User: The target is RaiA, a bacterial ribosome-associated translation inhibitor, and the binder is a nanobody.

Target sequence: MELRISARHFELEPEVKEYAEEKIMQLKKFFPDRKNKEEKFIDASLVLTLEKHRHRAELYLSIPGKKMFTKSETKDIYASIDEVSHKMERMIRDYLDKLNHHKKSVSKEMKRKEFVGEEEI

Starting nanobody: QVQLVESGGGLVQAGGSLRLSCTASGYTSGINVMAWYRQAPGKERELVAAIYTDGATNYADSVKGRFTISRDNTKNTVSLQMDSLKPEDTAVYYCNAWVFYGDSGDGDDFWGQGTQVTVSS

A model of the two together, with the target as the first chain:
Amino acid sequence: MELRISARHFELEPEVKEYAEEKIMQLKKFFPDRKNKEEKFIDASLVLTLEKHRHRAELYLSIPGKKMFTKSETKDIYASIDEVSHKMERMIRDYLDKLNHHKKSVSKEMKRKEFVGEEEI
Amino acid sequence: QVQLVESGGGLVQAGGSLRLSCTASGYTSGINVMAWYRQAPGKERELVAAIYTDGATNYADSVKGRFTISRDNTKNTVSLQMDSLKPEDTAVYYCNAWVFYGDSGDGDDFWGQGTQVTVSS
Repeated sequence: MELRISARHFELEPEVKEYAEEKIMQLKKFFPDRKNKEEKFIDASLVLTLEKHRHRAELYLSIPGKKMFTKSETKDIYASIDEVSHKMERMIRDYLDKLNHHKKSVSKEMKRKEFVGEEEI
Repeated sequence: QVQLVESGGGLVQAGGSLRLSCTASGYTSGINVMAWYRQAPGKERELVAAIYTDGATNYADSVKGRFTISRDNTKNTVSLQMDSLKPEDTAVYYCNAWVFYGDSGDGDDFWGQGTQVTVSS
């Protein structure tokens, strides 16, 4: 998983950058490297903006076949980072749950044998 | 619903410059992110640069300081100024646009057909 962090209208302090990296890179656990290269699946971009004493965090996640986005705006840059990280985690869990239920349903239906050819009578 | 058309690719000598352009049409009011990706032969597609609604930008490490992404809202156009080109920059460059509906959720993304950039030594 590659993570890029951008800051607008303020200087991003190393401590904040390290916090965001640690927090957001935890999302990697939902996409284990099981014989697939992680770089072909996962890019994350965090955009941090300061406007009028408020910190907006915008988190963009790109995975194969899916783009996800969430944002938060608070007076505390760490709180904004925390909130987008937690929201993205929920979105990832929901997405993965849908994939698992779909696979189970399709597997059961595929066992049904269906008459496709013509019988010569 | 969004159509993207790239232009500006071509053959250039190492150390030279090119400017790529991508014009969006259709449902353009909802575009949150415009980005350039590239894919070299035998390699995976990778993000080169992205520009967000409020003007924030992100770049791949390999192009920082050499490439500049910019947006012209009056023409719904995103551009990639590519300076100090290297043979390693040879690839098909794809324009990409992300459309999100609201503050969180899945988005739609759209791709151009790609434009070839070839950097000779």

Where is the site?

Expert: It lies mainly on the target's strands, around R8, V47, Y60 and K66 to K71. Numbering is sequential along each chain, with no antibody scheme. All structures and binding effects here are a model's predictions, presumably reasonable but not measured.

User: In the binder's CDR3, G107 forms a backbone hydrogen bond with target K67. What does G107->M do?

Expert: The modelled interface deteriorates, so the starting design remains the running best. The mutant cannot be placed reliably, but a side chain may hinder the close backbone pairing that glycine allows.

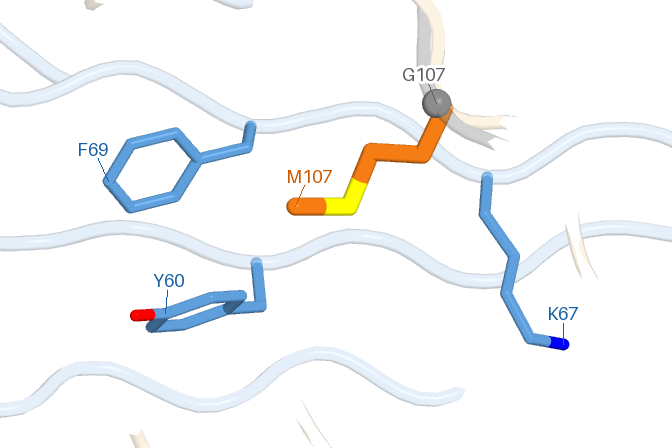
G107->M near target Y60, K67 and F69, with the old side chain gray, the new one orange and target residues blue. Only one of the repeated predictions is pictured each time, with dashes for its possible hydrogen bonds; the discussion ignores those that don't recur across predictions.

User: Binder V33, in CDR1, rests against target Y60. D54, in CDR2, forms salt bridges with target R8 and R56 and hydrogen bonds with R8 and T49, but sits near the like-charged E58. What about V33->A with D54->L?

Expert: Predicted affinity decreases sharply. With no trustworthy pose and both mutations made together, neither can be singled out.

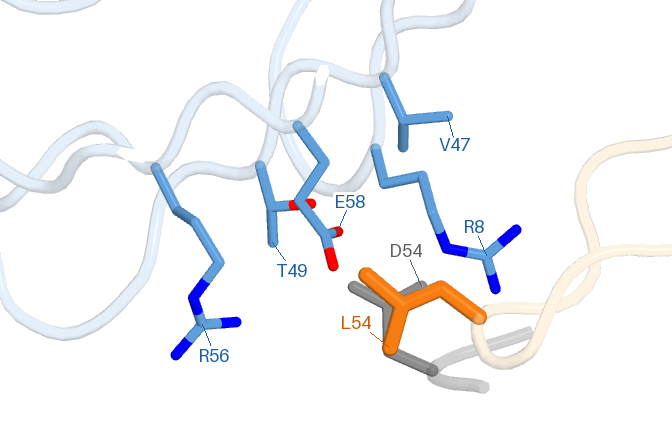
D54->L among target R8, V47, T49, R56 and E58.

User: And V33->L alone, at that contact with target Y60?

Expert: It is predicted to bind worse. The pose is again uncertain, though the longer leucine may fit poorly against the ring.

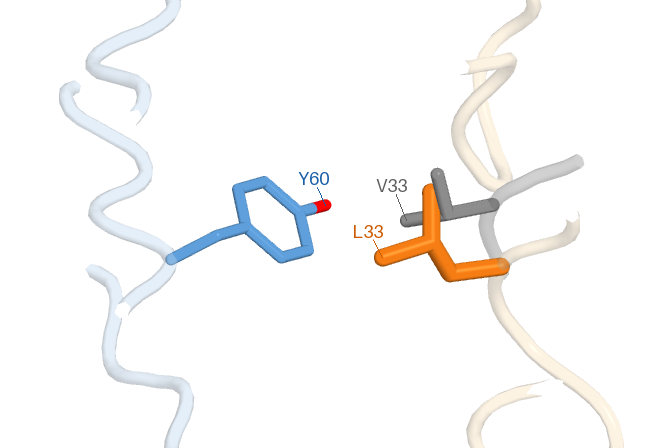
V33->L beside target Y60.

User: Binder D106, in CDR3, lies against target K66 and forms a salt bridge with it. How does D106->I fare?

Expert: The modelled interface improves, making this the running best. Isoleucine keeps touching K66 and reaches target M91, on a helix. Nonpolar contact with methionine and the lysine's carbon chain apparently outweighs the lost charge pair.

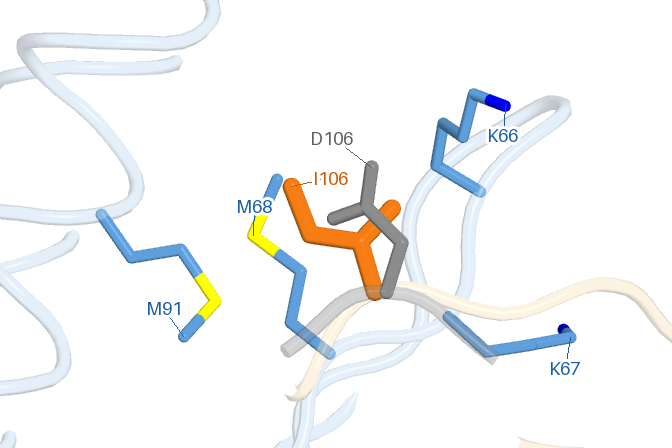
D106->I with target K66, K67, M68 and M91.

User: In CDR2, binder A56 touches target R8 and V47. What happens with A56->P?

Expert: The mutant is predicted to bind much worse. Proline keeps those contacts, but neighbouring binder T57 loses its backbone hydrogen bond to target S6. The rigid ring probably distorts the loop.

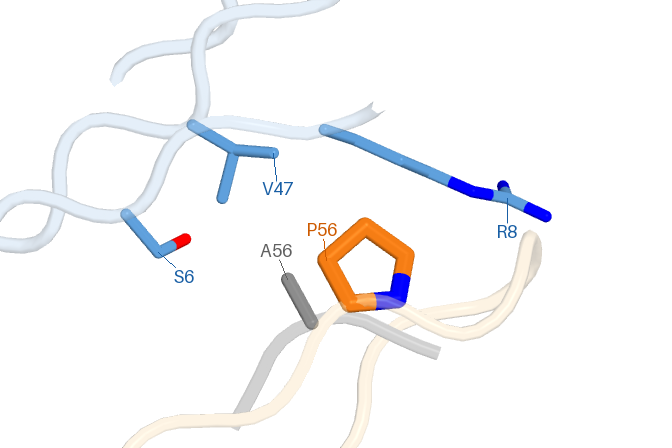
A56->P near target S6, R8 and V47.

User: Binder Y52, also in CDR2, hydrogen-bonds to target S45 and leans on V47 and Y60. What about Y52->F?

Expert: Predicted affinity is essentially unchanged, and the running best keeps tyrosine. Phenylalanine touches the same residues without the hydrogen bond. Binder N58 gains one to target S6, which may compensate.

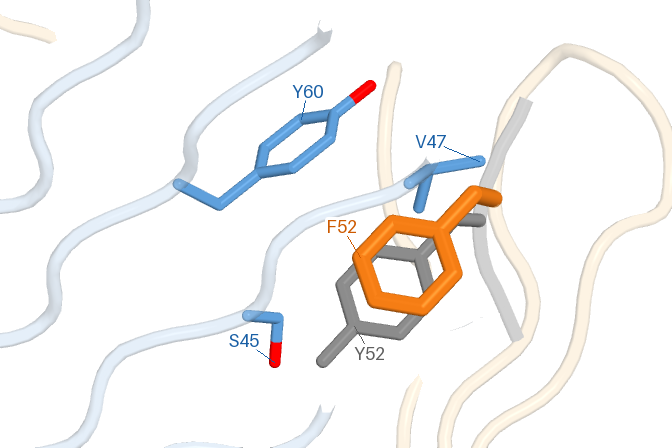
Y52->F with target S45, V47 and Y60.

User: Binder A56 meets target R8 and V47, while W98, in CDR3, spans target Y60, L61, S62 and K67. What if A56->L comes with W98->Q?

Expert: The modelled interface deteriorates. Leucine touches target S6 and V47, glutamine retains only K67, and binder Y52 and D54 lose polar contacts. Losing the broad ring and crowding CDR2 are both plausible causes.

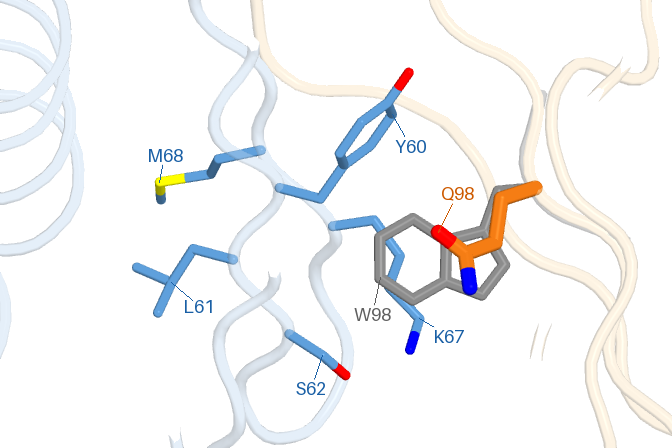
W98->Q near target Y60, L61, S62, K67 and M68.

User: In the running best, binder D54 has a backbone hydrogen bond to target R8 and a salt bridge with R56, with E58 close by. What does D54->F do?

Expert: Predicted affinity increases, and the mutation is carried forward. Phenylalanine keeps the backbone bond and settles against E58. Replacing charge repulsion with a flat contact surface likely repays the lost salt bridge.

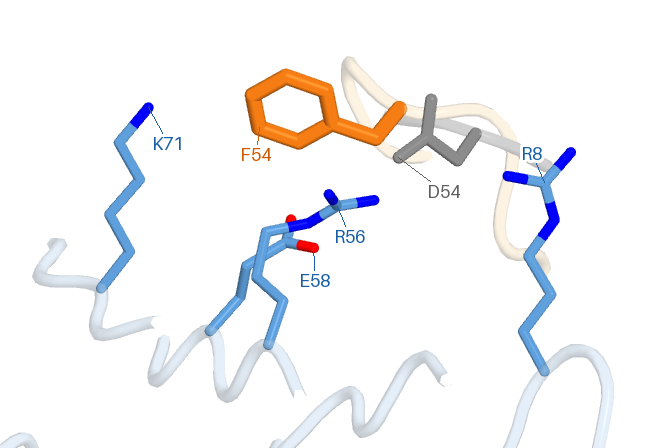
D54->F among target R8, R56, E58 and K71.

User: With F54 in place, binder Y52 still bonds to target S45 and touches V47 and Y60. How does Y52->F fare now?

Expert: This time it is predicted to bind worse. The ring contacts persist, but the hydrogen bond goes, as does a salt bridge between binder D108 and target K66. The hydroxyl's value seems to depend on the surrounding design.

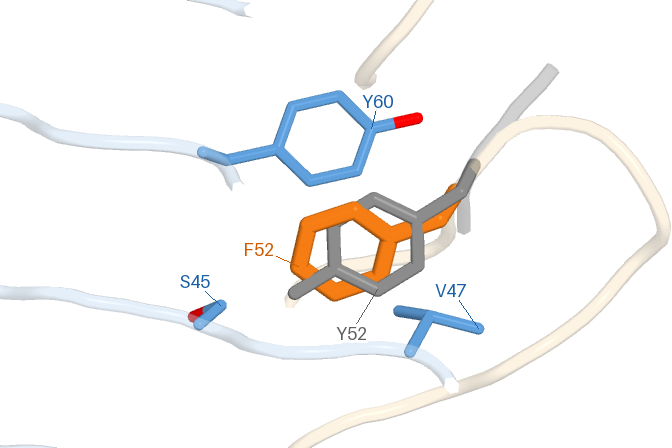
Y52->F beside target S45, V47 and Y60.

User: Binder S104, in CDR3, only grazes target M91. What about S104->T?

Expert: The modelled interface is about the same, so serine stays. Threonine is just as peripheral, probably leaving its extra methyl little to touch.

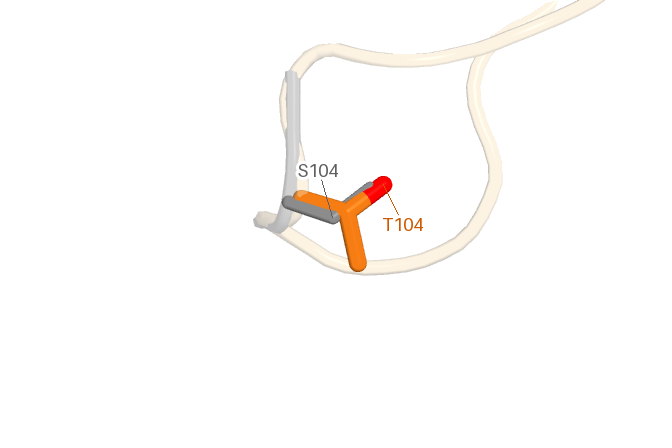
S104->T, with no target residue close enough to be drawn.

User: Besides that faint S104 contact, binder D108 has its salt bridge with target K66. What do S104->K and D108->S do together?

Expert: Predicted affinity holds about steady, and neither is kept. Lysine skims target M91, and serine brushes G65 and K67. The salt bridge looks dispensable, unless the mutations offset each other.

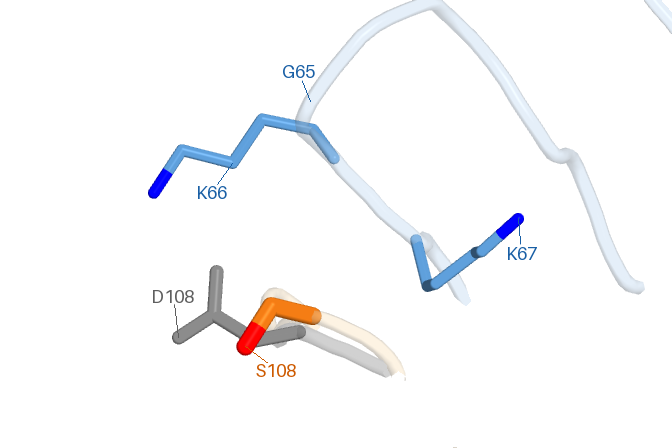
D108->S near target G65, K66 and K67.

User: Binder I106 now lightly touches target K66, K67, M68 and M91, and G107 pairs with the K67 backbone. What about I106->D with G107->S?

Expert: The mutant is predicted to bind far worse. Its pose is too uncertain to interpret, and either mutation could be responsible.

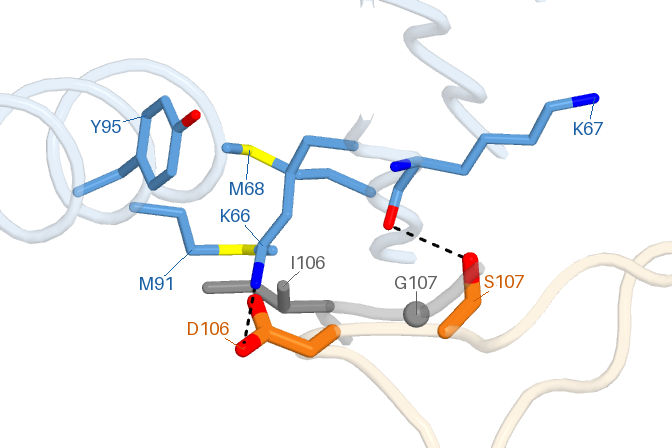
I106->D and G107->S near target K66, K67, M68, M91 and Y95.

User: And I106->D alone, from those same light contacts?

Expert: Predicted affinity decreases steeply, so the glycine mutation is not needed for a large loss. Aspartate regains its salt bridge with target K66, while binder D108 loses its own. The acids may compete for that lysine, and a charge probably suits the nearby methionines poorly.

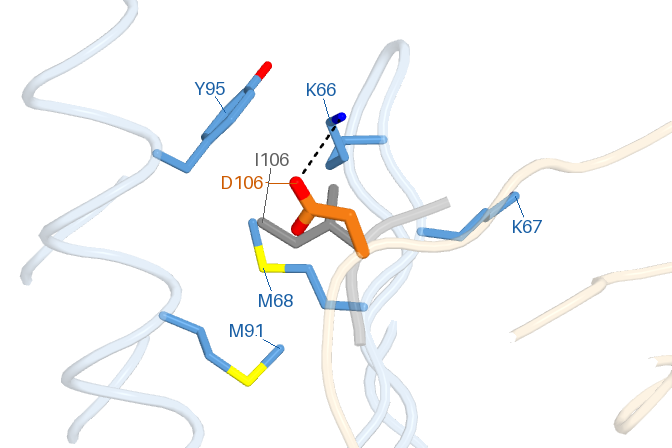
I106->D with target K66, K67, M68, M91 and Y95.

User: Binder V33 touches target Y60, and D109, in CDR3, lies along target K67 in a salt bridge. What happens with V33->A and D109->I?

Expert: The modelled interface deteriorates badly. Alanine hardly reaches Y60, isoleucine meets target G65 and K67 without a charge pair, and binder W98 loses contact with target L61 and S62. Both mutants containing V33->A fare poorly, but neither isolates it.

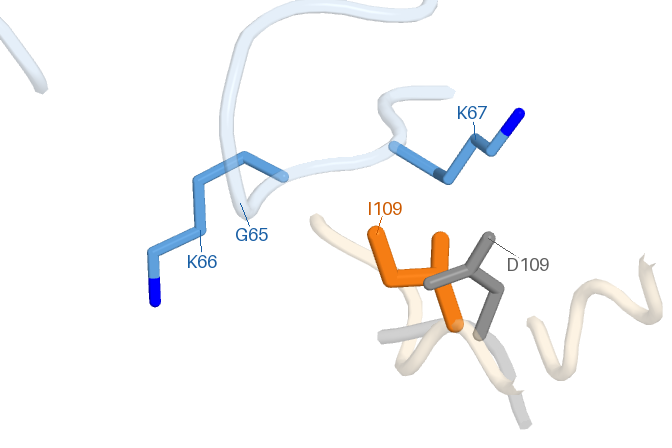
D109->I near target G65, K66 and K67.

User: In CDR2, binder T53 just brushes target Y60, and A56 touches V47. What about T53->K with A56->G?

Expert: This mutant is predicted to bind better and becomes the running best. K53 makes a hydrogen bond involving backbone with target Y60 and lies against F69, while G56 only skims R8 and V47. Binder F54 also reaches target K71. Lysine's reach, glycine's flexibility or both may help.

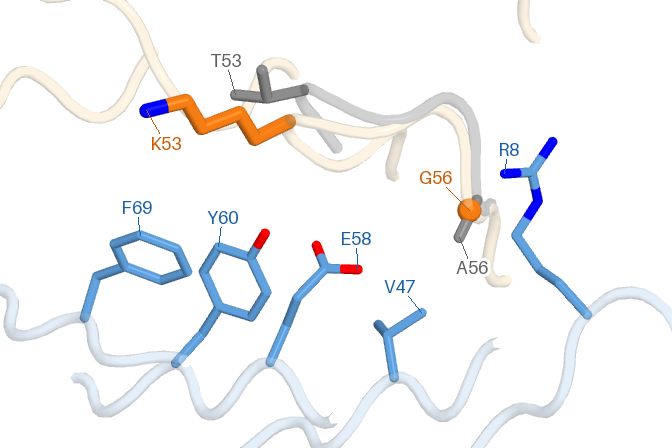
T53->K and A56->G with target R8, V47, E58, Y60 and F69.

User: Binder D109 still rests against target K67 in a salt bridge. What does D109->E do?

Expert: Predicted affinity decreases. Glutamate keeps both interactions, so the local contacts don't explain the result. The extra length may shift the binder, since its K53 loses the bond to target Y60 and its D108 the bridge to K66.

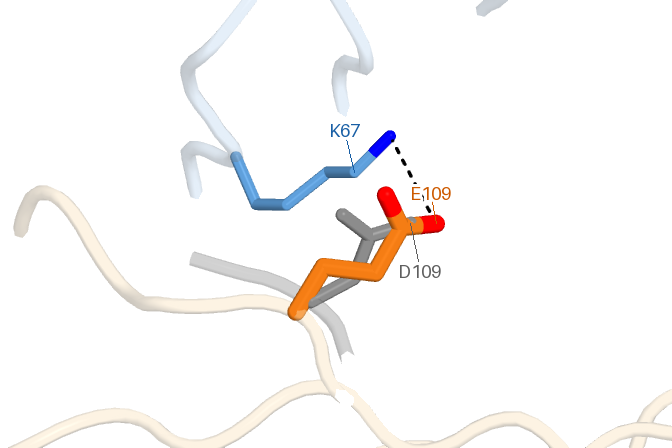
D109->E beside target K67.

User: Binder W98 covers target Y60, L61, S62 and K67. What about W98->L?

Expert: The modelled interface deteriorates severely. Leucine keeps only K67, as glutamine did, and binder K53, F54 and I106 also lose contacts. Tryptophan's broad ring probably helps seat both loops.

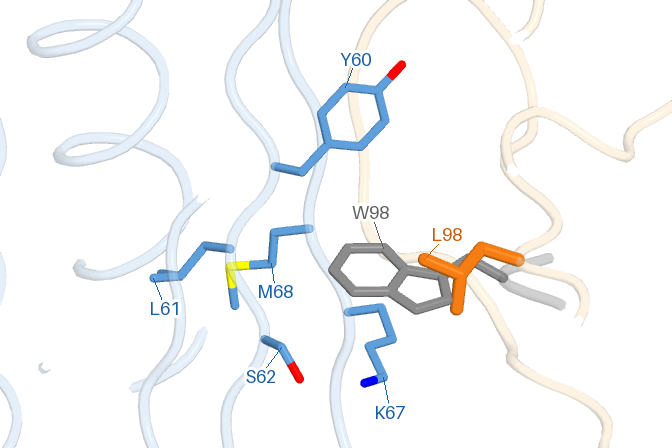
W98->L near target Y60, L61, S62, K67 and M68.

User: Which design is best overall?

Expert: The one carrying T53->K, D54->F, A56->G and D106->I. It is predicted to bind far better than the start, with a confidently modelled interface.

Its sequence: QVQLVESGGGLVQAGGSLRLSCTASGYTSGINVMAWYRQAPGKERELVAAIYKFGGTNYADSVKGRFTISRDNTKNTVSLQMDSLKPEDTAVYYCNAWVFYGDSGIGDDFWGQGTQVTVSS

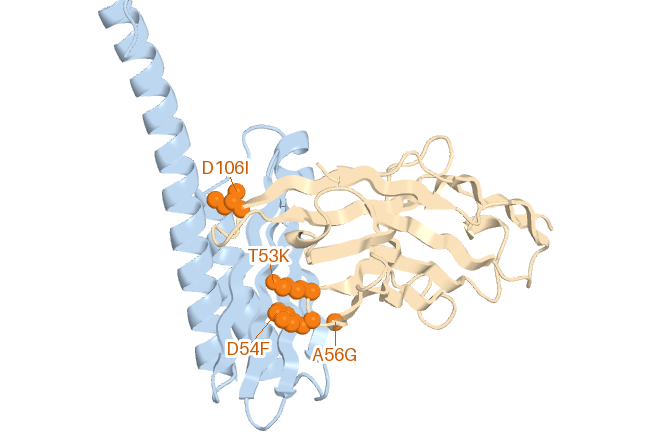
The final complex, with the target pale blue, the binder pale orange and side chains that differ from the start as orange spheres.

User: What does this target want from a binder?

Expert: The predictions favor nonpolar cover over its strands, supported by backbone hydrogen bonds. Around target Y60, that means the binder's broad W98, compact V33 and Y52, whose hydroxyl reaches target S45. Binder 54 favors phenylalanine over an acid beside target E58, and K53 with G56 helps as a pair.

In CDR3, the predictions favor keeping G107 against the target's K67 backbone, the short acid D109 at its side chain, and nonpolar I106 near target K66, M68 and Y95. Binder 104 appears tolerant, and perhaps 108 too.

They argue against proline at binder 56, leucine at 33, methionine at 107 and a smaller side chain at 98. They also disfavor aspartate at 54 or 106, even though it forms salt bridges at both.